# Side-chain swaps in a minibinder against ribonuclease P protein component 2

The starting design is an 88-residue minibinder that lays two helices against ribonuclease P protein component 2 from Archaeoglobales. All structures and changes in binding described here are predictions, not measurements.

Target sequence: MKGLPPSLRRRYRYIAFEVISECKLNGSKLFEVFKETMLSLFGEMKPLGLELKYFDGRRGILRCYREALKDVKFGLNLVSNVENSRVVVVILGVGGTIKSCLRKFIGR

Starting design: MSEEEKRRERIKKIAEEHVEALIEGDANFVVEKLKKAESEEEKKEIVELYIEAVEELNKSFAEFFKDHPEYGEKIKKIIEKIVKRLLQ

In silico complex, binder last:
Amino acid sequence: MKGLPPSLRRRYRYIAFEVISECKLNGSKLFEVFKETMLSLFGEMKPLGLELKYFDGRRGILRCYREALKDVKFGLNLVSNVENSRVVVVILGVGGTIKSCLRKFIGR
Amino acid sequence: MSEEEKRRERIKKIAEEHVEALIEGDANFVVEKLKKAESEEEKKEIVELYIEAVEELNKSFAEFFKDHPEYGEKIKKIIEKIVKRLLQ
């Protein structure tokens, strides 16, 4: 269905974050923990629109639906372990585009 | 009450029971990381990141649990105590 007006299309938000951890993390493993945490909190039927758009082992950008932003931020704050290692996820900020998040929060 | 509202109330109760333990666990981990830090600049960066993490947690909890402003005050006091300890 082409032609949905912009106001009716789903919009994304991009969460820039950094992880305090002992060692650099694997992005796939981190994203699995994010998804598992959100599933545990909100169930399978709540659409969150999650996608890990950038991760360099320490800093990253997580996509979600605009409507899910509050829920996803809450869930990120509850993440405590990845691969048997303690972590602290630090939300650096939120942007409307990946470019904006890279520039403002990652320094790219 | 809808199913989503019932789930939010269950999550709210779980978070209320465990938020202090989560913050204390994060703080203990940050203390261990500070012990391994190689410079005063690195130590300051770690502390600043942790403060931001707890401030964002507090803000996120306040938004999620609008009826419980006492969470914000409790978390802020815990942060202040832990930050003072880390900066000694």
């Amino acid at each position: 269905m082409k032609g949905l007006p912009p106001s009716l299309r789903r919009r994304y938000r991009y969460i820039a974050f950094e992880v305090i951890s002992e060692c650099k993390l694997n992005g796939s493993k981190l994203f699995e923990v994010f998804k598992e945490t959100m599933l545990s909190l909100f169930g399978e039927m709540k659409p969150l629109g999650l996608e890990l758009k950038y991760f360099d082992g320490r800093r990253g950008i997580l996509r979600c639906y605009r409507e899910a932003l509050k829920d996803v931020k809450f869930g990120l704050n509850l993440v405590s372990n990845v691969e048997n290692s303690r972590v602290v996820v630090v939300i650096l900020g939120v942007g409307g585009t990946i470019k904006s998040c890279l520039r403002k929060f990652i320094g790219r | 009450m809808s199913e989503e509202e019932k789930r939010r109330e269950r999550i709210k109760k779980i978070a209320e029971e465990h938020v202090e333990a989560l913050i204390e666990g994060d703080a203990n981990f940050v203390v261990e990381k500070l012990k391994k830090a190689e410079s005063e600049e690195e130590k300051k960066e770690i502390v600043e990141l942790y403060i931001e993490a707890v401030e964002e947690l507090n803000k996120s909890f306040a938004e999620f649990f609008k009826d419980h402003p006492e969470y914000g005050e409790k978390i802020k006091k815990i942060i202040e105590k832990i930050v003072k300890r880390l900066l000694q």

On the target's helices, binder I11, L22, F61, F64 and F65 cover a hydrophobic patch formed by L41, F42, F74 and L78. On the target's strands, I20 and V90 are met by binder F29, K33, L49, E52 and A53. Salt bridges join binder D26, K36 and E56 to target R86, E22 and K73, respectively, while binder R7 and K66 lie near the like charges of target K46 and K70.

1. The first mutant combines E4D, K33E and E56I, and predicted affinity falls sharply. In the starting design, binder K33 rests on target I20 and hydrogen-bonds to the backbone of S21, binder E56 pairs with target K73, and binder E4 only grazes target K46. The mutant cannot be placed reliably. Losing the salt bridge and bringing an acid near target E22 may both contribute.

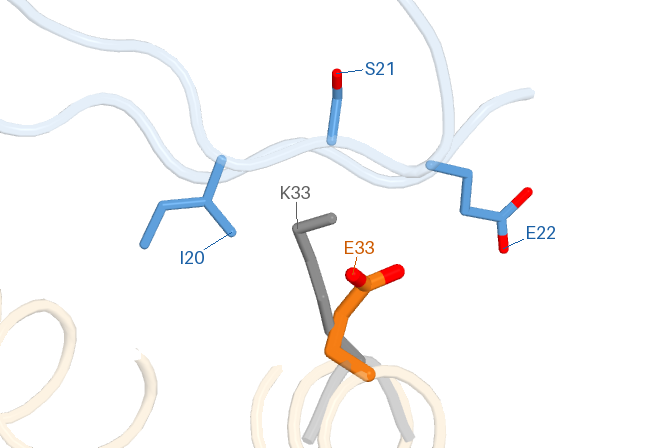
The K33E swap beside target I20, S21 and E22, with the old side chain gray, the new one orange and target residues blue. Here and below, any dashes link polar atoms that lie close in one sampled model; some don't hold up in repeat predictions, and the text doesn't count them.

2. E4F with L49E is predicted to impair binding severely. Binder L49, in the second helix, normally lies across target E18, I20 and V90. No dependable pose emerges, but a carboxylate would plausibly sit badly beside an acid and hydrophobic side chains. The share due to E4F is unknown.

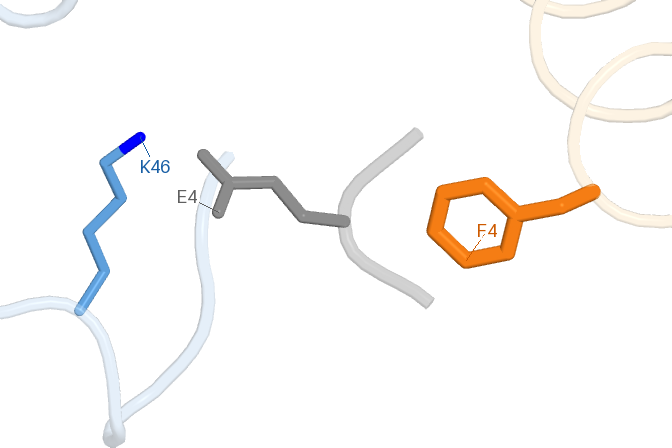
E4F near target K46, with the mutant laid onto the earlier design's pose.

3. With G25V, L49V and F61D, predicted affinity drops steeply. Binder G25 just brushes target R86, whereas binder F61 presses against target F74 and L78. The new contacts are uncertain. Trading that ring for a charge could spoil the hydrophobic patch, although shortening binder L49 could also be costly.

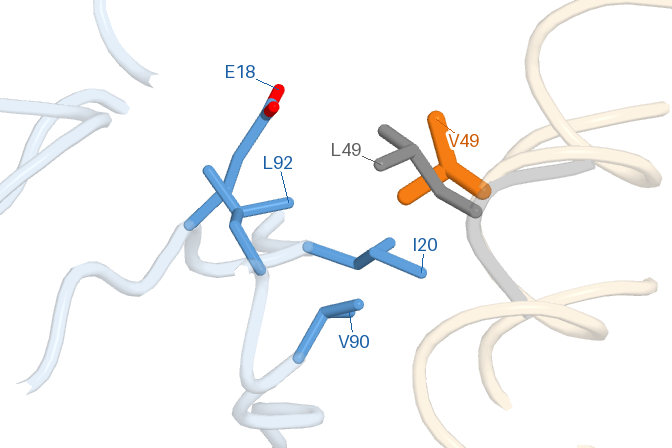
L49V among target E18, I20, V90 and L92, with the mutant superimposed on the earlier pose.

4. R8P leaves predicted affinity about the same. Neither arginine nor proline at this first-helix position keeps a lasting contact with the target, which may explain the tolerance. Proline can distort a helix, and binder I11 does lose its contact with target L41. The swap is not kept.

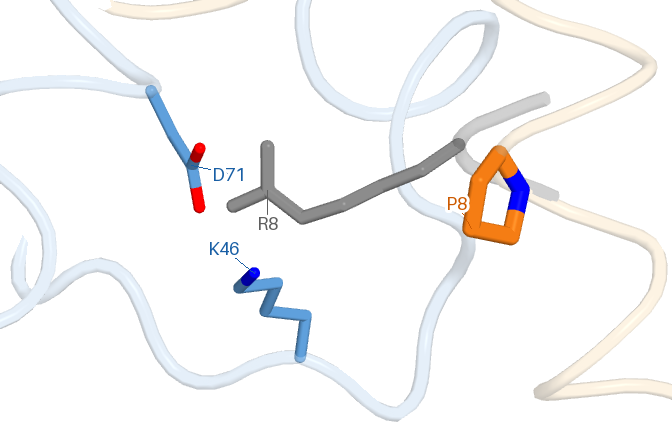
R8P shown with target K46 and D71.

5. Pairing K33E with E56W brings a large fall in predicted affinity. The mutant has no trustworthy pose. As in the first mutant, it reverses the charge near the backbone of target S21 and removes the acid that pairs with target K73. Tryptophan evidently rescues this combination no more than isoleucine does, though neither position is tested alone.

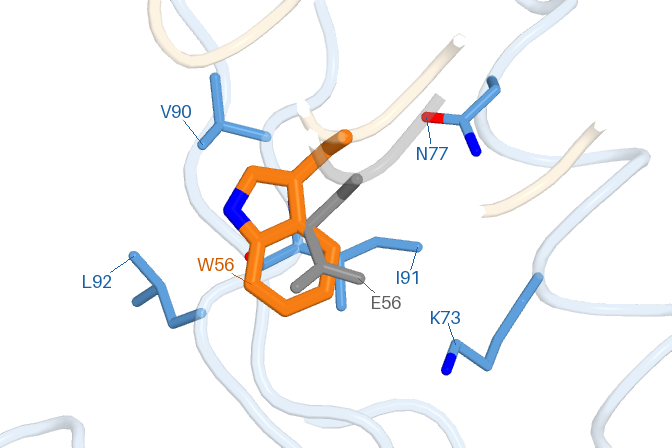
E56W beside target K73, N77, V90, I91 and L92.

6. S60D alone is predicted to impair binding greatly. Binder S60, in the second helix, hydrogen-bonds to the backbone of target F74. A charged aspartate cannot donate a hydrogen bond as serine can, and it adds an acid between binder E56 and E63. Those costs may go unrepaid in this particular sequence, but without a reliable pose the cause stays open.

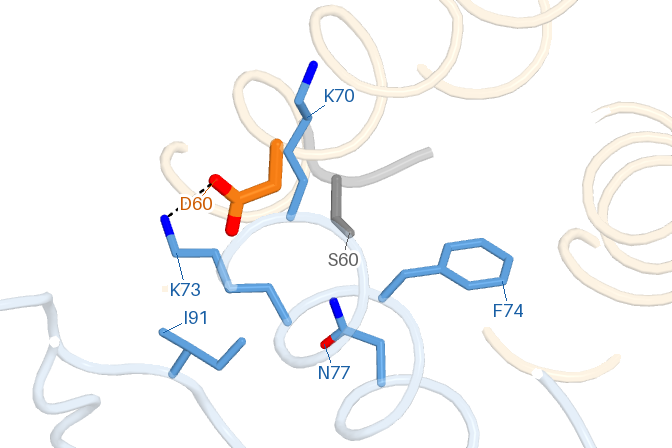
S60D among target K70, K73, F74 and N77.

7. The mutant carrying E4D, L22E and E63W has lower predicted affinity. Beforehand, binder L22 leans on target L78 and makes a backbone hydrogen bond to target R86, while binder E63 lies against target K70. The new arrangement is unresolved. Putting a charge beside the leucine and withdrawing one from the lysine are both plausible penalties.

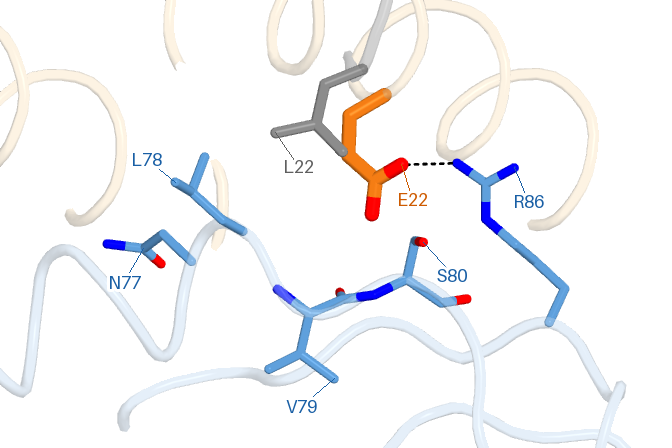
L22E near target N77, L78, S80 and R86.

8. When K36R accompanies S60G, predicted affinity falls a long way. The original side chains supply a salt bridge to target E22 and a hydrogen bond to target F74, respectively. Arginine preserves the charge, whereas glycine removes the hydroxyl and tends to loosen helices. With no settled pose, neither swap can be singled out.

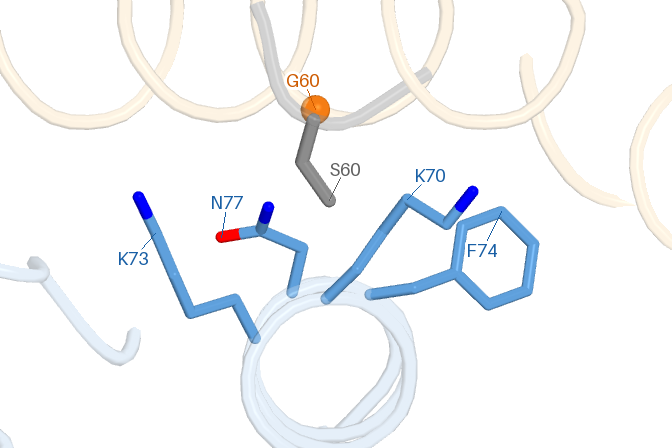
S60G beside target K70, K73, F74 and N77.

9. E4K plus K33R is predicted to impair binding. The first swap puts a positive charge near target K46. The second replaces the lysine at target I20 and S21 with a broader group of the same charge. Repulsion or poorer fit might be responsible, but the mutant's placement is too doubtful to tell.

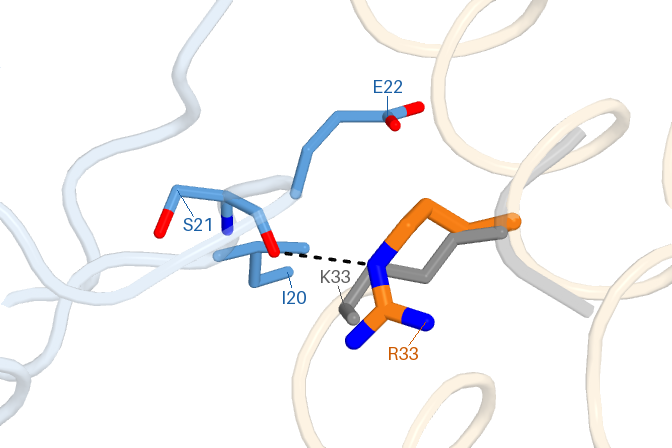
K33R next to target I20, S21 and E22.

10. Predicted affinity falls with the single swap E63R. Binder E63 sits late in the second helix against target K70. Although the arginine's contacts cannot be assigned, turning opposite charges into like charges offers a simple explanation.

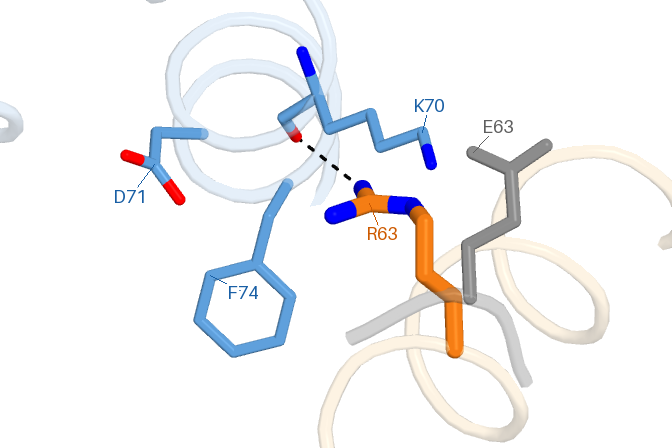
E63R with target K70, D71 and F74.

11. L49I by itself lowers predicted affinity sharply. The leucine's contacts with target E18, I20 and V90 give way to an uncertain pose. Isoleucine has the same size and similar hydrophobicity but branches closer to the backbone, which suggests that this site reads side-chain shape.

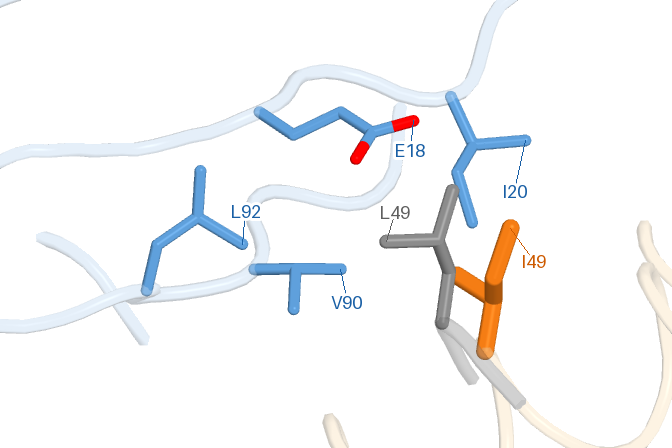
L49I against target E18, I20, V90 and L92.

12. Together, I11T and L49V are predicted to impair binding badly. Binder I11 ordinarily nestles among target L41, F42 and F74, where threonine would offer less hydrophobic surface. Valine at binder position 49 shares isoleucine's early branch and is shorter. The mutant lacks a convincing pose, and either patch may suffer.

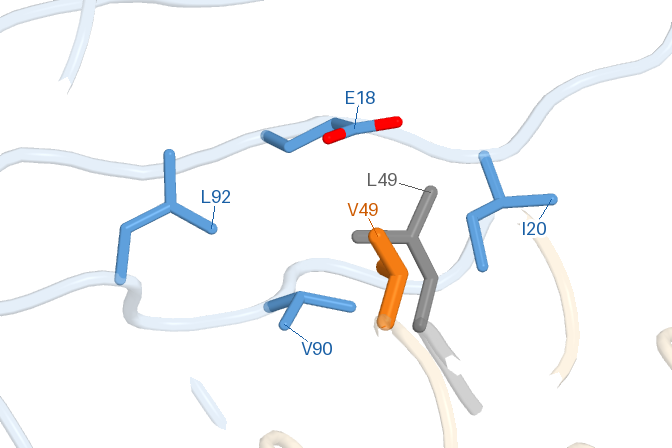
L49V beside target E18, I20, V90 and L92.

13. A15F with L49I produces a steep fall in predicted affinity. Binder A15 only skims target F74, and where the new ring would lie is unclear. Since L49I is already damaging alone, this mutant says little about A15F. The starting design remains the best design so far.

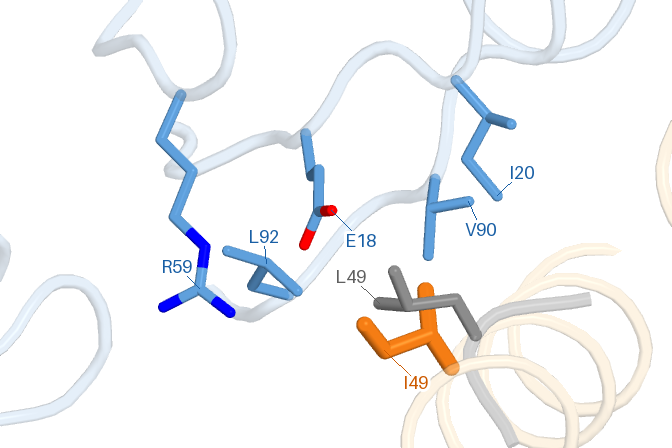
L49I shown with target E18, I20, V90 and L92.

14. I46L is predicted to improve binding. Isoleucine at this second-helix position has no persistent contact, but leucine reaches target I20. Moving the branch outward apparently extends the hydrophobic cover that binder F29 and L49 already give that residue. This mutant becomes the best design so far.

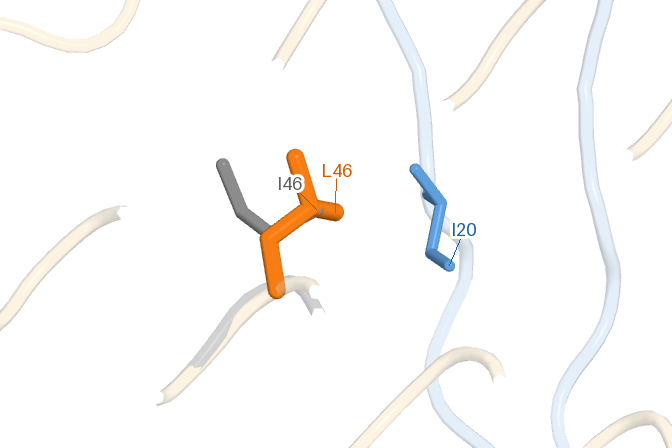
I46L next to target I20.

15. Adding V47L and E52R raises predicted affinity. Binder E52 touches target V90; R52 keeps that contact, lies along target L92 and hydrogen-bonds to its backbone. Arginine's length and donor groups seem suited to this stretch of strand. Binder position 47 stays off the interface, though an indirect contribution is possible, and binder S60 loses its hydrogen bond to target F74. Both swaps are carried forward.

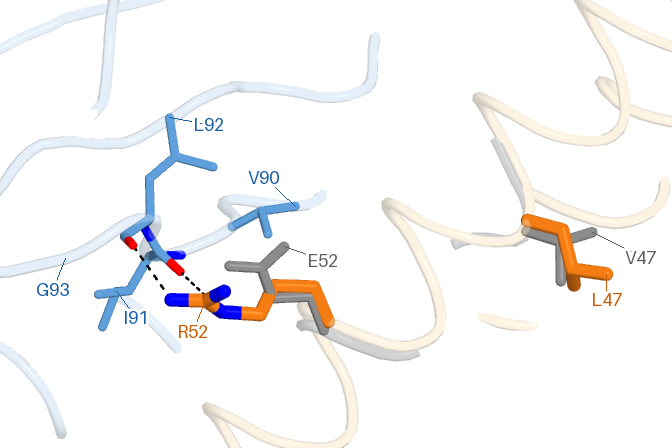
E52R and V47L with target V90, I91, L92 and G93.

16. With R7Q and A53G, predicted affinity rises over the best design so far. Binder R7 contacts target F42 and K46 and hydrogen-bonds to the F42 backbone, whereas Q7 retains only the packing on F42. Binder G53 scarcely reaches target V90, on which the alanine rested, and binder R52 also leaves V90. Relief of repulsion from target K46 may outweigh these losses, but the swaps are not separated. Both are kept.

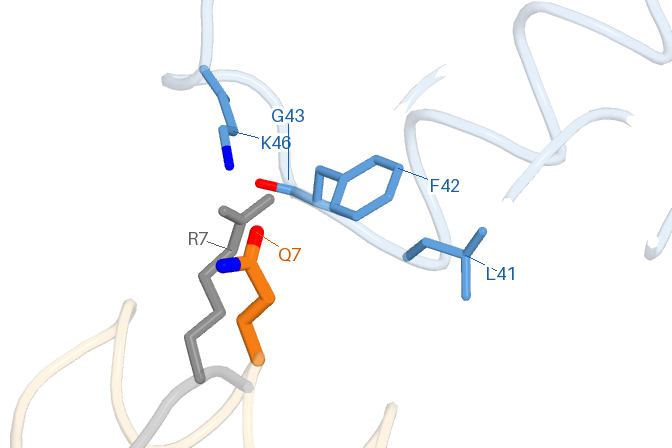
R7Q beside target L41, F42, G43 and K46.

17. D26N makes no appreciable difference to predicted affinity. In the first helix, the salt bridge from binder D26 to target R86 becomes a neutral hydrogen bond, and contact with target V88 persists. A polar partner appears sufficient here. The best design so far keeps D26.

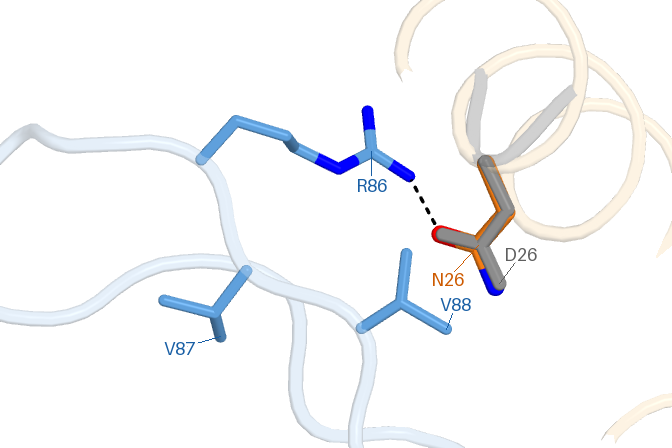
D26N near target R86, V87 and V88.

18. The combination of A15V, H18N and S60D is predicted to improve binding, and all three swaps are kept. Binder V15 reaches target F74, which the alanine does not steadily touch, while binder position 18 remains out of contact. Binder S60, again hydrogen-bonded to the target F74 backbone in the best design so far, gives way to an aspartate that forms a salt bridge with target K73 and a hydrogen bond with N77. Elsewhere, binder Y50 settles onto target I20 and V88, and binder E56 leaves target I91. Since S60D alone fares very poorly in the sixth mutant, its effect seems to depend on the accompanying or earlier swaps.

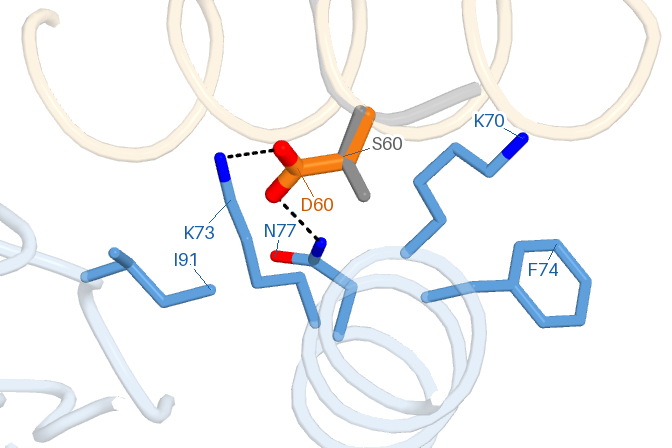
S60D with target K70, K73, F74, N77 and I91.

This last mutant is the best design overall. It carries R7Q, A15V, H18N, I46L, V47L, E52R, A53G and S60D, has a confidently modelled interface, and is predicted to bind far better than the starting design.

Final design: MSEEEKQRERIKKIVEENVEALIEGDANFVVEKLKKAESEEEKKELLELYIRGVEELNKDFAEFFKDHPEYGEKIKKIIEKIVKRLLQ

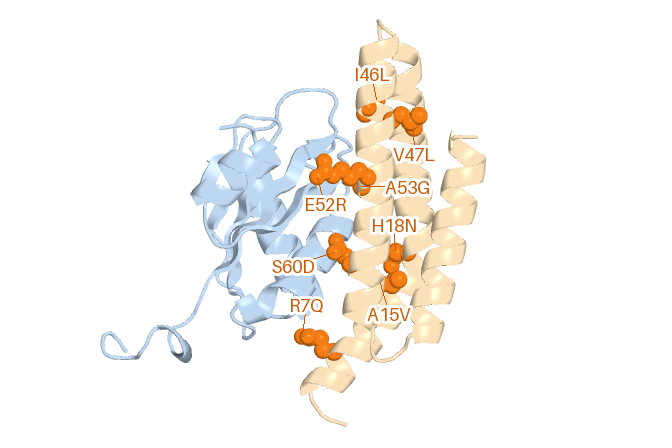
The final complex, with the target pale blue, the binder pale orange and side chains that differ from the start as orange spheres.

The predictions favor a binder that covers both hydrophobic patches of this target. Around target F42, F74 and L78, that means aliphatic side chains at binder positions 11, 15 and 22 and aromatic rings at 61, 64 and 65. Around target I20, V88 and V90, it means binder F29, Y50 and leucines at 46 and 49. The leucines have the most direct support, since single swaps favor leucine over isoleucine at both positions.

Around these patches, the favored design matches the target's polar groups. Binder Q7 and R10 hydrogen-bond to the target backbone from S40 to F42, binder K33 to that of S21, and binder R52 to that of L92. Target R86 accepts aspartate or asparagine at binder position 26, and target K70 pairs with binder E63. Binder D60 engages target K73 and N77, but is favored only in the company of other swaps.

The predictions argue most directly against early branching at binder position 49 and arginine at 63. Less certainly, because the swaps come in groups, they disfavor acids in place of binder L22, L49 or F61, and replacement of binder K33.